The starting design is a 125-residue nanobody modelled against an immunoglobulin-like domain-containing protein from Kaistella.

Target sequence: MNIVVYNETSDLIGTGNAFVIEHWNGKNWVKEKYITNRIFTSIGYDIEPGEKRVFETDVYAYYPNLKKGRYRISKSYNFDKDRPITEDEVHWIYAEFTIE

Starting nanobody: QVQLVESGGGSVQAGGSLRLSCAASGNTDSLDALGWFRQGPGKEREGVASIDIQLQQAYYTDSVKGRFTISQDNAKNTIYLQMNSLKPEDTAMYFCAGVDEDAPSLMNPDNYNYWGRGTQVTVSS

Backbone model:
């Protein structure tokens, strides 16, 4: 799966390789349990205003037992000017997908 | 069950540095987050710095930003708190904590299930 992050803001943003998978249970998005011993690297990526970065990710490598359903993949980012961040300074982007 | 053991506390002059360690043992693969909390004399326990293990994302309280750094080893069984430019108001009992479920805030002590016994940090002027 390719995740494209566009920085449409006027500020430098930072993000990493990590992502979260959530499933829709009919009412709420619920975080899937991360059950592989494979860990994300702590490498950070900066994205300049108006630029993009493509993340090639293997969702199955981290979540090998996903069932049929409606899901979203989530990534966090922060503004470089706020580092080191508080929890309130984390921002989220999402992309939905379905497993048939 | 998870056991947490802190070390590295002590006494230091203002402006000095200390490095705290927290070794986790037991069912550590179940942990979603680890964090450092502190309780000063007559104060409530407060979040200092925490790390979301899956996201590899660290969070800090405002009063320590730029001075303290939380980190973890590659095995994710030990976290550290590097404390620089220490001030007398940093004097507190410091606790390592962990949680094995999704929590709405990783800086709120009420969301944590596992606690170490604490290590004292005293900063003299």
């Amino acid at each position: 799966m390719n995740i494209v992050v566009y920085n449409e803001t006027s500020d430098l943003i930072g993000t990493g390789n990590a992502f979260v998978i959530e499933h829709w249970n009919g009412k709420n998005w619920v975080k899937e349990k991360y059950i592989t011993n494979r860990i994300f690297t702590s490498i950070g990526y900066d994205i300049e205003p108006g630029e993009k970065r493509v993340f090639e990710t293997d969702v199955y490598a981290y979540y090998p037992n996903l069932k049929k359903g409606r899901y979203r993949i989530s990534k966090s980012y922060n503004f470089d000017k706020d580092r080191p961040i508080t929890e309130d300074e984390v921002h989220w982007i999402y992309a939905e997908f379905t497993i048939e | 069950q998870v056991q947490l053991v802190e070390s590295g506390g002590g006494s230091v002059q203002a402006g000095g540095s200390l490095r705290l360690s927290c070794a986790a043992s037991g069912n550590t693969d179940s942990l979603d987050a680890l964090g450092w909390f502190r309780q000063g004399p007559g104060k409530e326990r407060e979040g200092v710095a925490s790390i979301d293990i899956q996201l590899q994302q660290a969070y800090y309280t405002d009063s320590v930003k730029g001075r303290f750094t939380i980190s973890q080893d590659n095995a994710k069984n030990t976290i550290y708190l590097q404390m620089n430019s220490l001030k007398p108001e940093d004097t507190a009992m410091y606790f390592c904590a962990g949680v094995d479920e999704d929590a709405p805030s990783l800086m709120n002590p009420d969301n944590y299930n596992y606690w170490g016994r604490g290590t004292q940090v005293t900063v003299s002027s």

Residues are numbered sequentially along each chain, not by an antibody scheme. All structures and binding outcomes here come from prediction rather than measurement.

The binder's CDR2 lies across a largely hydrophobic surface, from target A18, F19 and V20 to I85 and V90. From the framework, binder Y60 makes a backbone hydrogen bond with target I85, and binder K65 forms a salt bridge with target E89. CDR3 meets target K31 and E87. Each trial swaps binder residues and is compared with the working design, the best so far.

## Trial 1: D102F

In CDR3, D102 rests against target K31. With phenylalanine there, the nanobody is predicted to be an impaired binder. No reliable pose emerges, but losing a negative charge beside a lysine is a plausible cause.

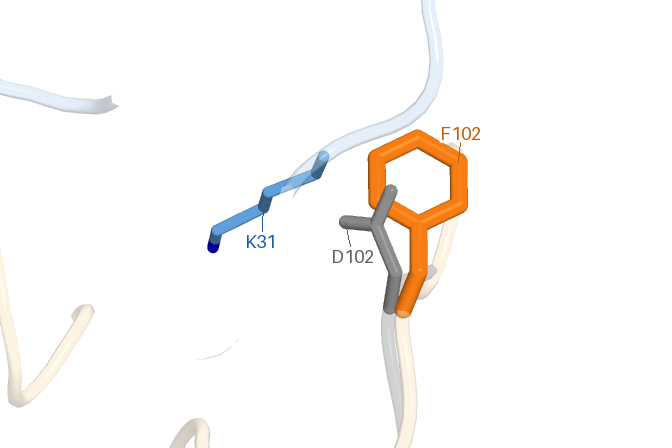
D102F near target K31, with the old side chain gray, the new one orange and target residues blue. Here and below, any dashes link polar atoms that lie close in one sampled model; the description keeps to bonds found in a majority of the models.

## Trial 2: D100E+S105D

In CDR3, D100 grazes target K33 and S105 hydrogen-bonds to target E87. The modelled interface binds worse, and its geometry is uncertain. Aspartate at 105 might repel E87, though the two swaps cannot be separated.

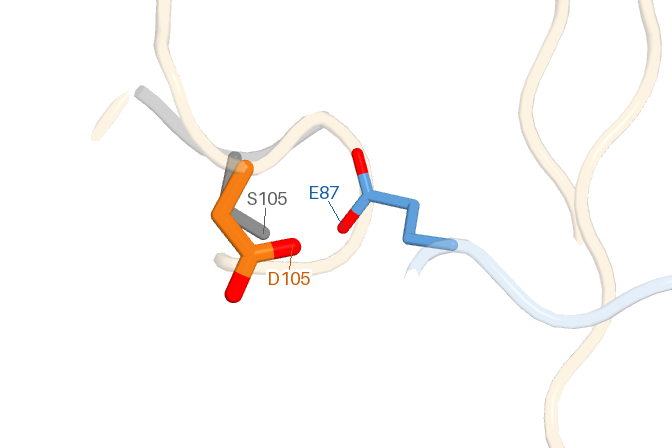
S105D near target E87, with the variant overlaid on the earlier design's pose.

## Trial 3: Y59E

Y59 in CDR2 lies against target I85, E87 and V90. The variant should bind less tightly than the working design. It has no dependable pose; glutamate probably suits neither the hydrophobic neighbours nor the acidic one.

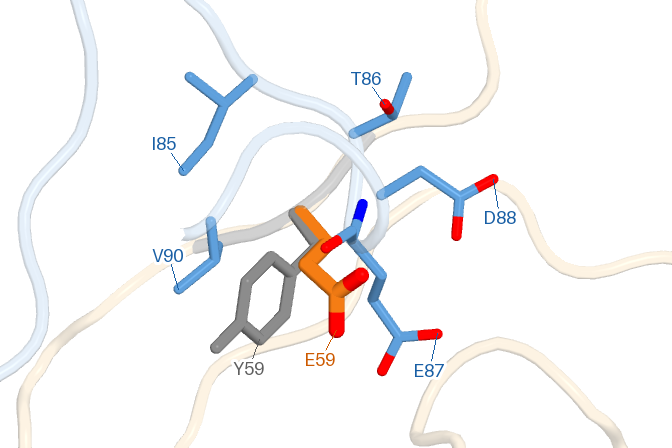
Y59E overlaid on the earlier pose, beside target I85, T86, E87, D88 and V90.

## Trial 4: L55P

L55 in CDR2 nestles against target A18, V20 and W92. The proline variant is a weaker predicted binder and cannot be placed reliably. Proline may reach too little of this patch or distort the loop.

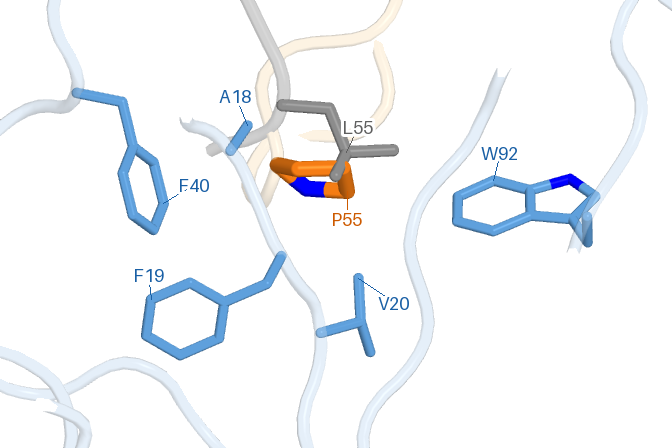
L55P with target A18, F19, V20, F40 and W92.

## Trial 5: S105W

S105 offers its hydroxyl to target E87. Introducing tryptophan is predicted to impair binding. The pose is unresolved, but a bulky ring may not fit where serine makes its hydrogen bond.

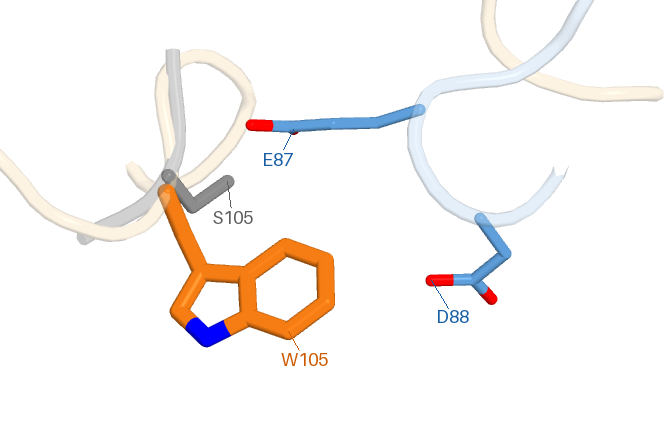
S105W beside target E87 and D88.

## Trial 6: Y59V

The Y59 ring covers target I85, E87 and V90. The computed verdict on valine is an improved binder, and Y59V enters the working design.

V59 keeps I85 and E87, trading V90 for T86. Binder L55 now also touches target F19, and binder Q57 hydrogen-bonds to target S76. A compact nonpolar side chain may let CDR2 settle closer, without the charge that glutamate brings.

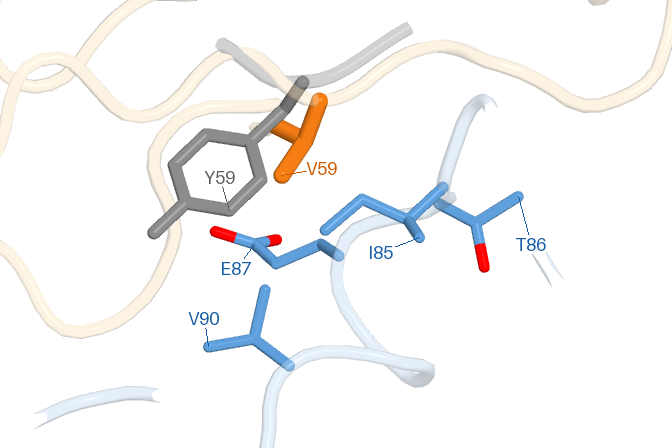
Y59V among target I85, T86, E87 and V90.

## Trial 7: L55V+D102G

L55 contacts target A18, F19, V20 and W92, while D102 meets target K31. The interface is predicted to bind far worse, with no trustworthy pose. Shorter reach at 55, lost charge at 102, or both could be responsible.

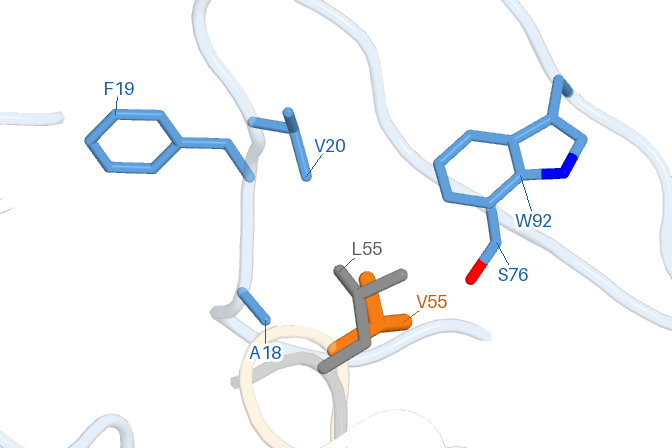
L55V with target A18, F19, V20, S76 and W92.

## Trial 8: Q54V+D102Y

Q54 in CDR2 hydrogen-bonds to the target's F19 backbone and to Y63, while resting on Y34 and F40. D102 adjoins target K31. This variant should bind far less tightly. Its placement is uncertain, but valine cannot make glutamine's side-chain hydrogen bonds and tyrosine lacks aspartate's charge; either loss could matter.

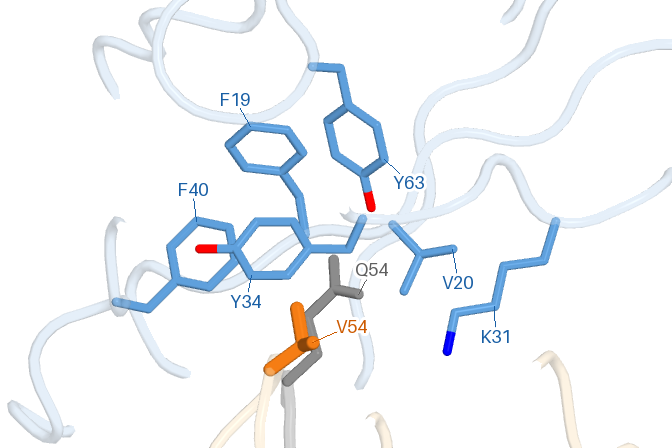
Q54V with target F19, V20, K31, Y34, F40 and Y63.

## Trial 9: D29N

D29 in CDR1 has no consistent contact with the target. The variant is about the same in predicted binding and is not kept. N29 only brushes target N37, which suggests a peripheral position.

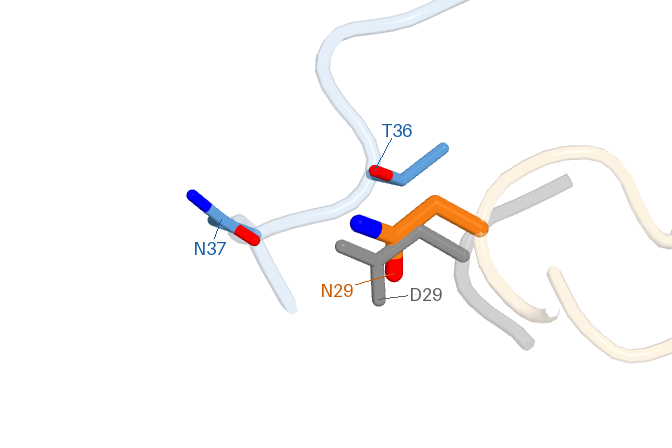
D29N near target T36 and N37.

## Trial 10: L55M+L106Y

L55 sits on target A18, F19, V20 and W92, and L106 in CDR3 hydrogen-bonds through its backbone to target E87. Together the swaps greatly improve predicted binding, and both join the working design.

M55 and Y106 keep the same partners, so the contacts do not explain the gain. Flexible methionine may fit the patch more closely, but this trial cannot divide the credit.

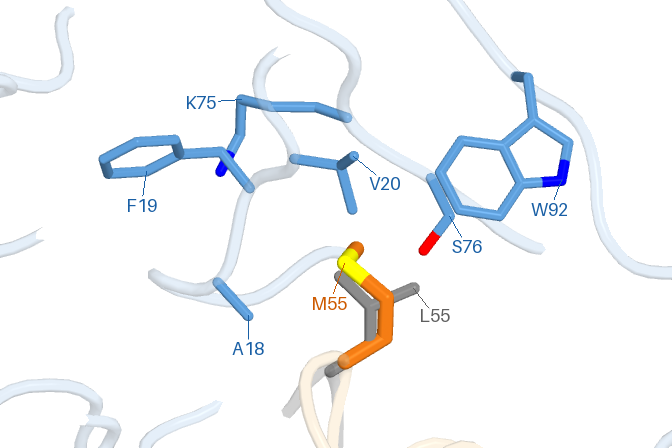
L55M with target A18, F19, V20, K75, S76 and W92.

## Trial 11: Q54L

Q54 combines packing on target Y34 and F40 with hydrogen bonds to the F19 backbone and Y63. The prediction for leucine is an impaired binder. L54 retains the aromatic contacts but loses both hydrogen bonds, suggesting that this site needs glutamine's amide as well as its bulk.

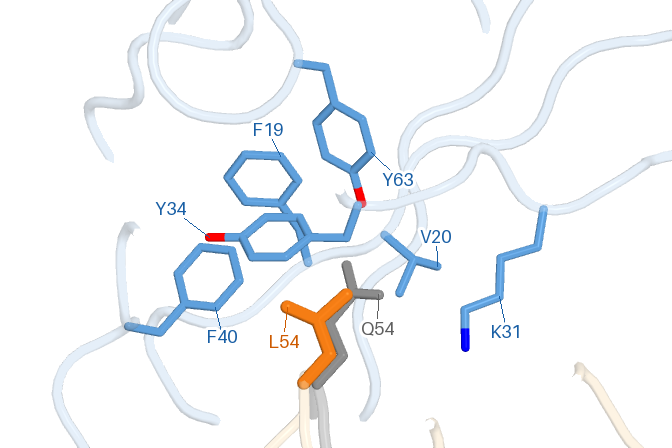
Q54L with target F19, V20, K31, Y34, F40 and Y63.

## Trial 12: Q54F+Y106L

Q54 bonds to target F19 and Y63 beside Y34 and F40, and the Y106 backbone bonds to target E87. The modelled interface binds far worse.

L106 keeps the backbone bond. F54 touches target Y34, F40 and Y62 and bonds backbone to backbone with F40, but glutamine's hydrogen bonds are gone. Binder M55 loses target F19, and binder Q56 loses a bond to the F40 backbone. New links from binder D32 to target Y34 and binder D102 to target K31 evidently do not compensate. The missing amide is a likely factor, though reverting 106 may contribute.

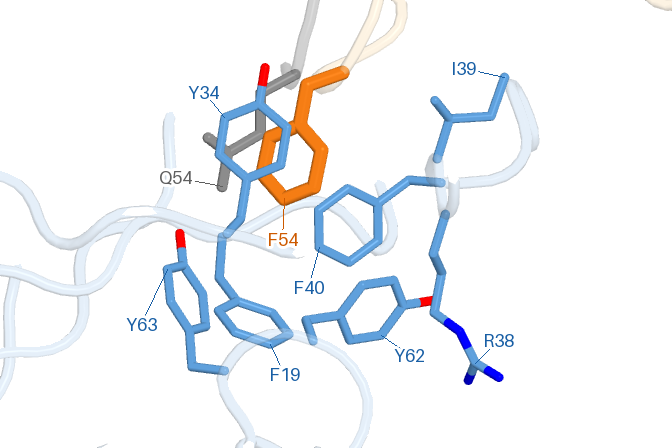
Q54F with target F19, Y34, R38, I39, F40, Y62 and Y63.

## Trial 13: D32W

In the working design, D32 of CDR1 forms a salt bridge with target K31. The variant should bind about equally well and is not kept.

W32 lies against target K31 and K33, binder D102 takes over the salt bridge, and the backbone of binder L31 bonds to K33. Binder Q56 loses its bond to target F40. These gains and losses appear to balance.

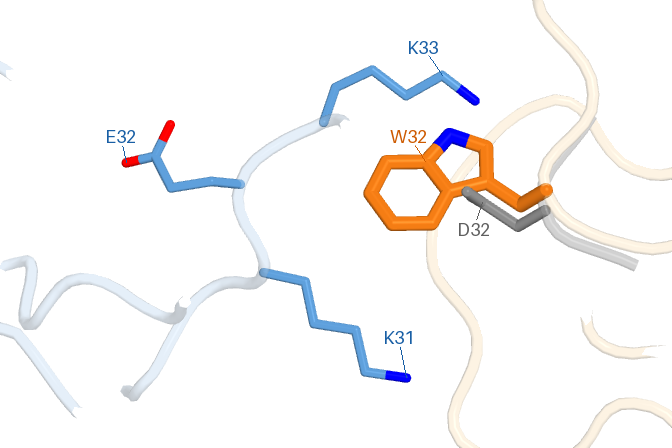
D32W beside target K31, E32 and K33.

## Trial 14: A58Y

A58 in CDR2 makes only glancing contact with target I85. The variant is a stronger predicted binder, and A58Y is carried forward. Y58 likewise just grazes I85, and binder Q56 loses its bond to the target's F40 backbone, so the contacts leave the gain unexplained.

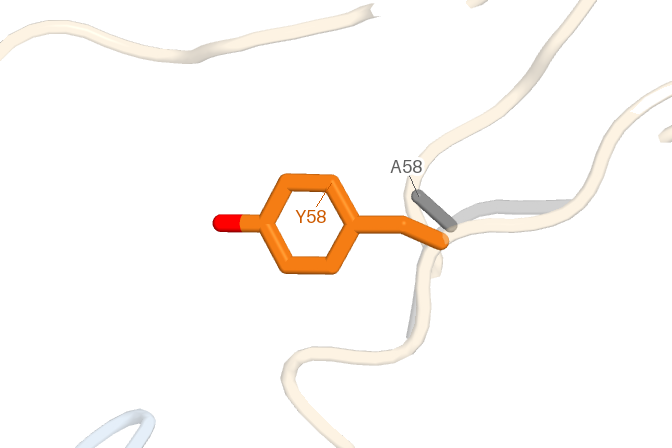
A58Y, with no target residue close enough to be drawn.

## Trial 15: M55L

M55 now spans target A18, F19, V20, K75 and W92. Restoring leucine greatly impairs predicted binding.

L55 loses F19 and K75, although binder D102 gains a salt bridge with target K31. Because Y106 stays in place, this trial isolates methionine's contribution. Its longer, unbranched chain probably covers the patch better than leucine, or the still shorter valine and proline, can.

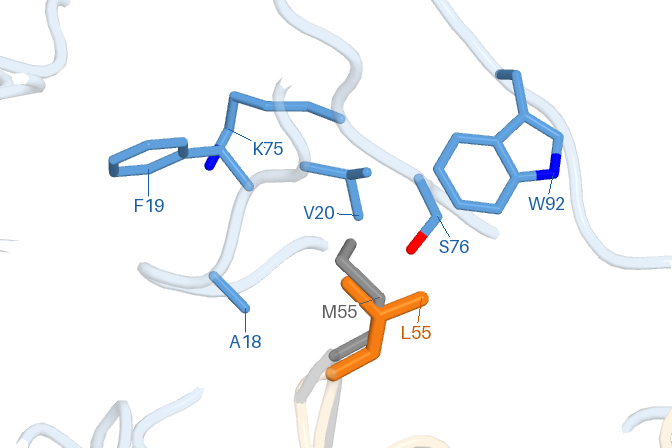
M55L with target A18, F19, V20, K75, S76 and W92.

## Trial 16: D102R+S105G

D102 lies against target K31, and S105 hydrogen-bonds to target E87. The computed verdict is a severely impaired binder.

R102 contacts target V30 instead of K31, G105 scarcely reaches E87, and binder K65 loses its packing against target P84. Repulsion between arginine and lysine and the missing serine hydroxyl are both plausible causes.

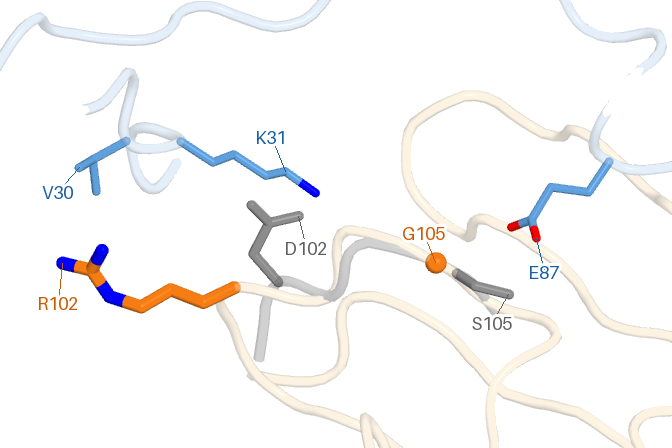
D102R+S105G with target V30, K31 and E87.

## The final design

The best design overall carries L55M+A58Y+Y59V+L106Y. It is predicted to bind far better than the start, with a confidently modelled interface.

Final nanobody: QVQLVESGGGSVQAGGSLRLSCAASGNTDSLDALGWFRQGPGKEREGVASIDIQMQQYVYTDSVKGRFTISQDNAKNTIYLQMNSLKPEDTAMYFCAGVDEDAPSYMNPDNYNYWGRGTQVTVSS

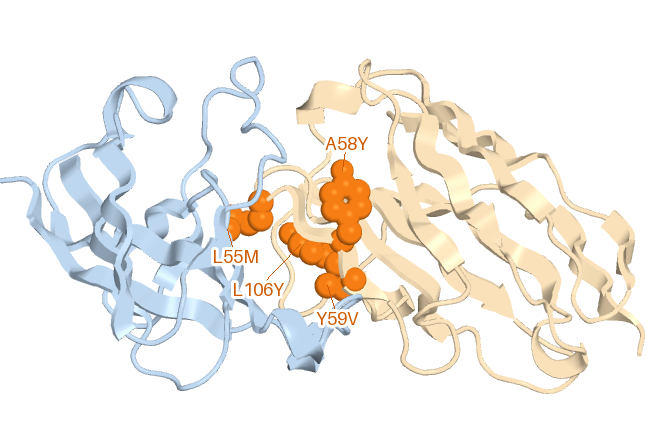
The final complex, with the target pale blue, the binder pale orange and side chains that differ from the start as orange spheres.

## What this target wants

The predictions favor a closely fitted CDR2. Binder position 54 prefers glutamine, which can bond to the target's F19 backbone and Y63 while packing on Y34 and F40. Position 55 prefers long, flexible methionine across target A18, F19, V20, K75 and W92. Position 59 prefers compact valine against target I85, T86 and E87. Tyrosine at 58 helps for no evident reason, while the separate value of Y106 is unknown.

Around this core, the predictions favor keeping aspartate at 102 beside target K31 and small, polar serine at 105 beside target E87. Binder Y60, K65 and M107 also hold the target's D82–E89 stretch, though they are never varied. CDR1 positions 29 and 32 each tolerate the one swap tried.

The predictions argue against nonpolar side chains at 54, shorter ones or proline at 55, a negative charge at 59, loss of the acid at 102 and bulk at 105.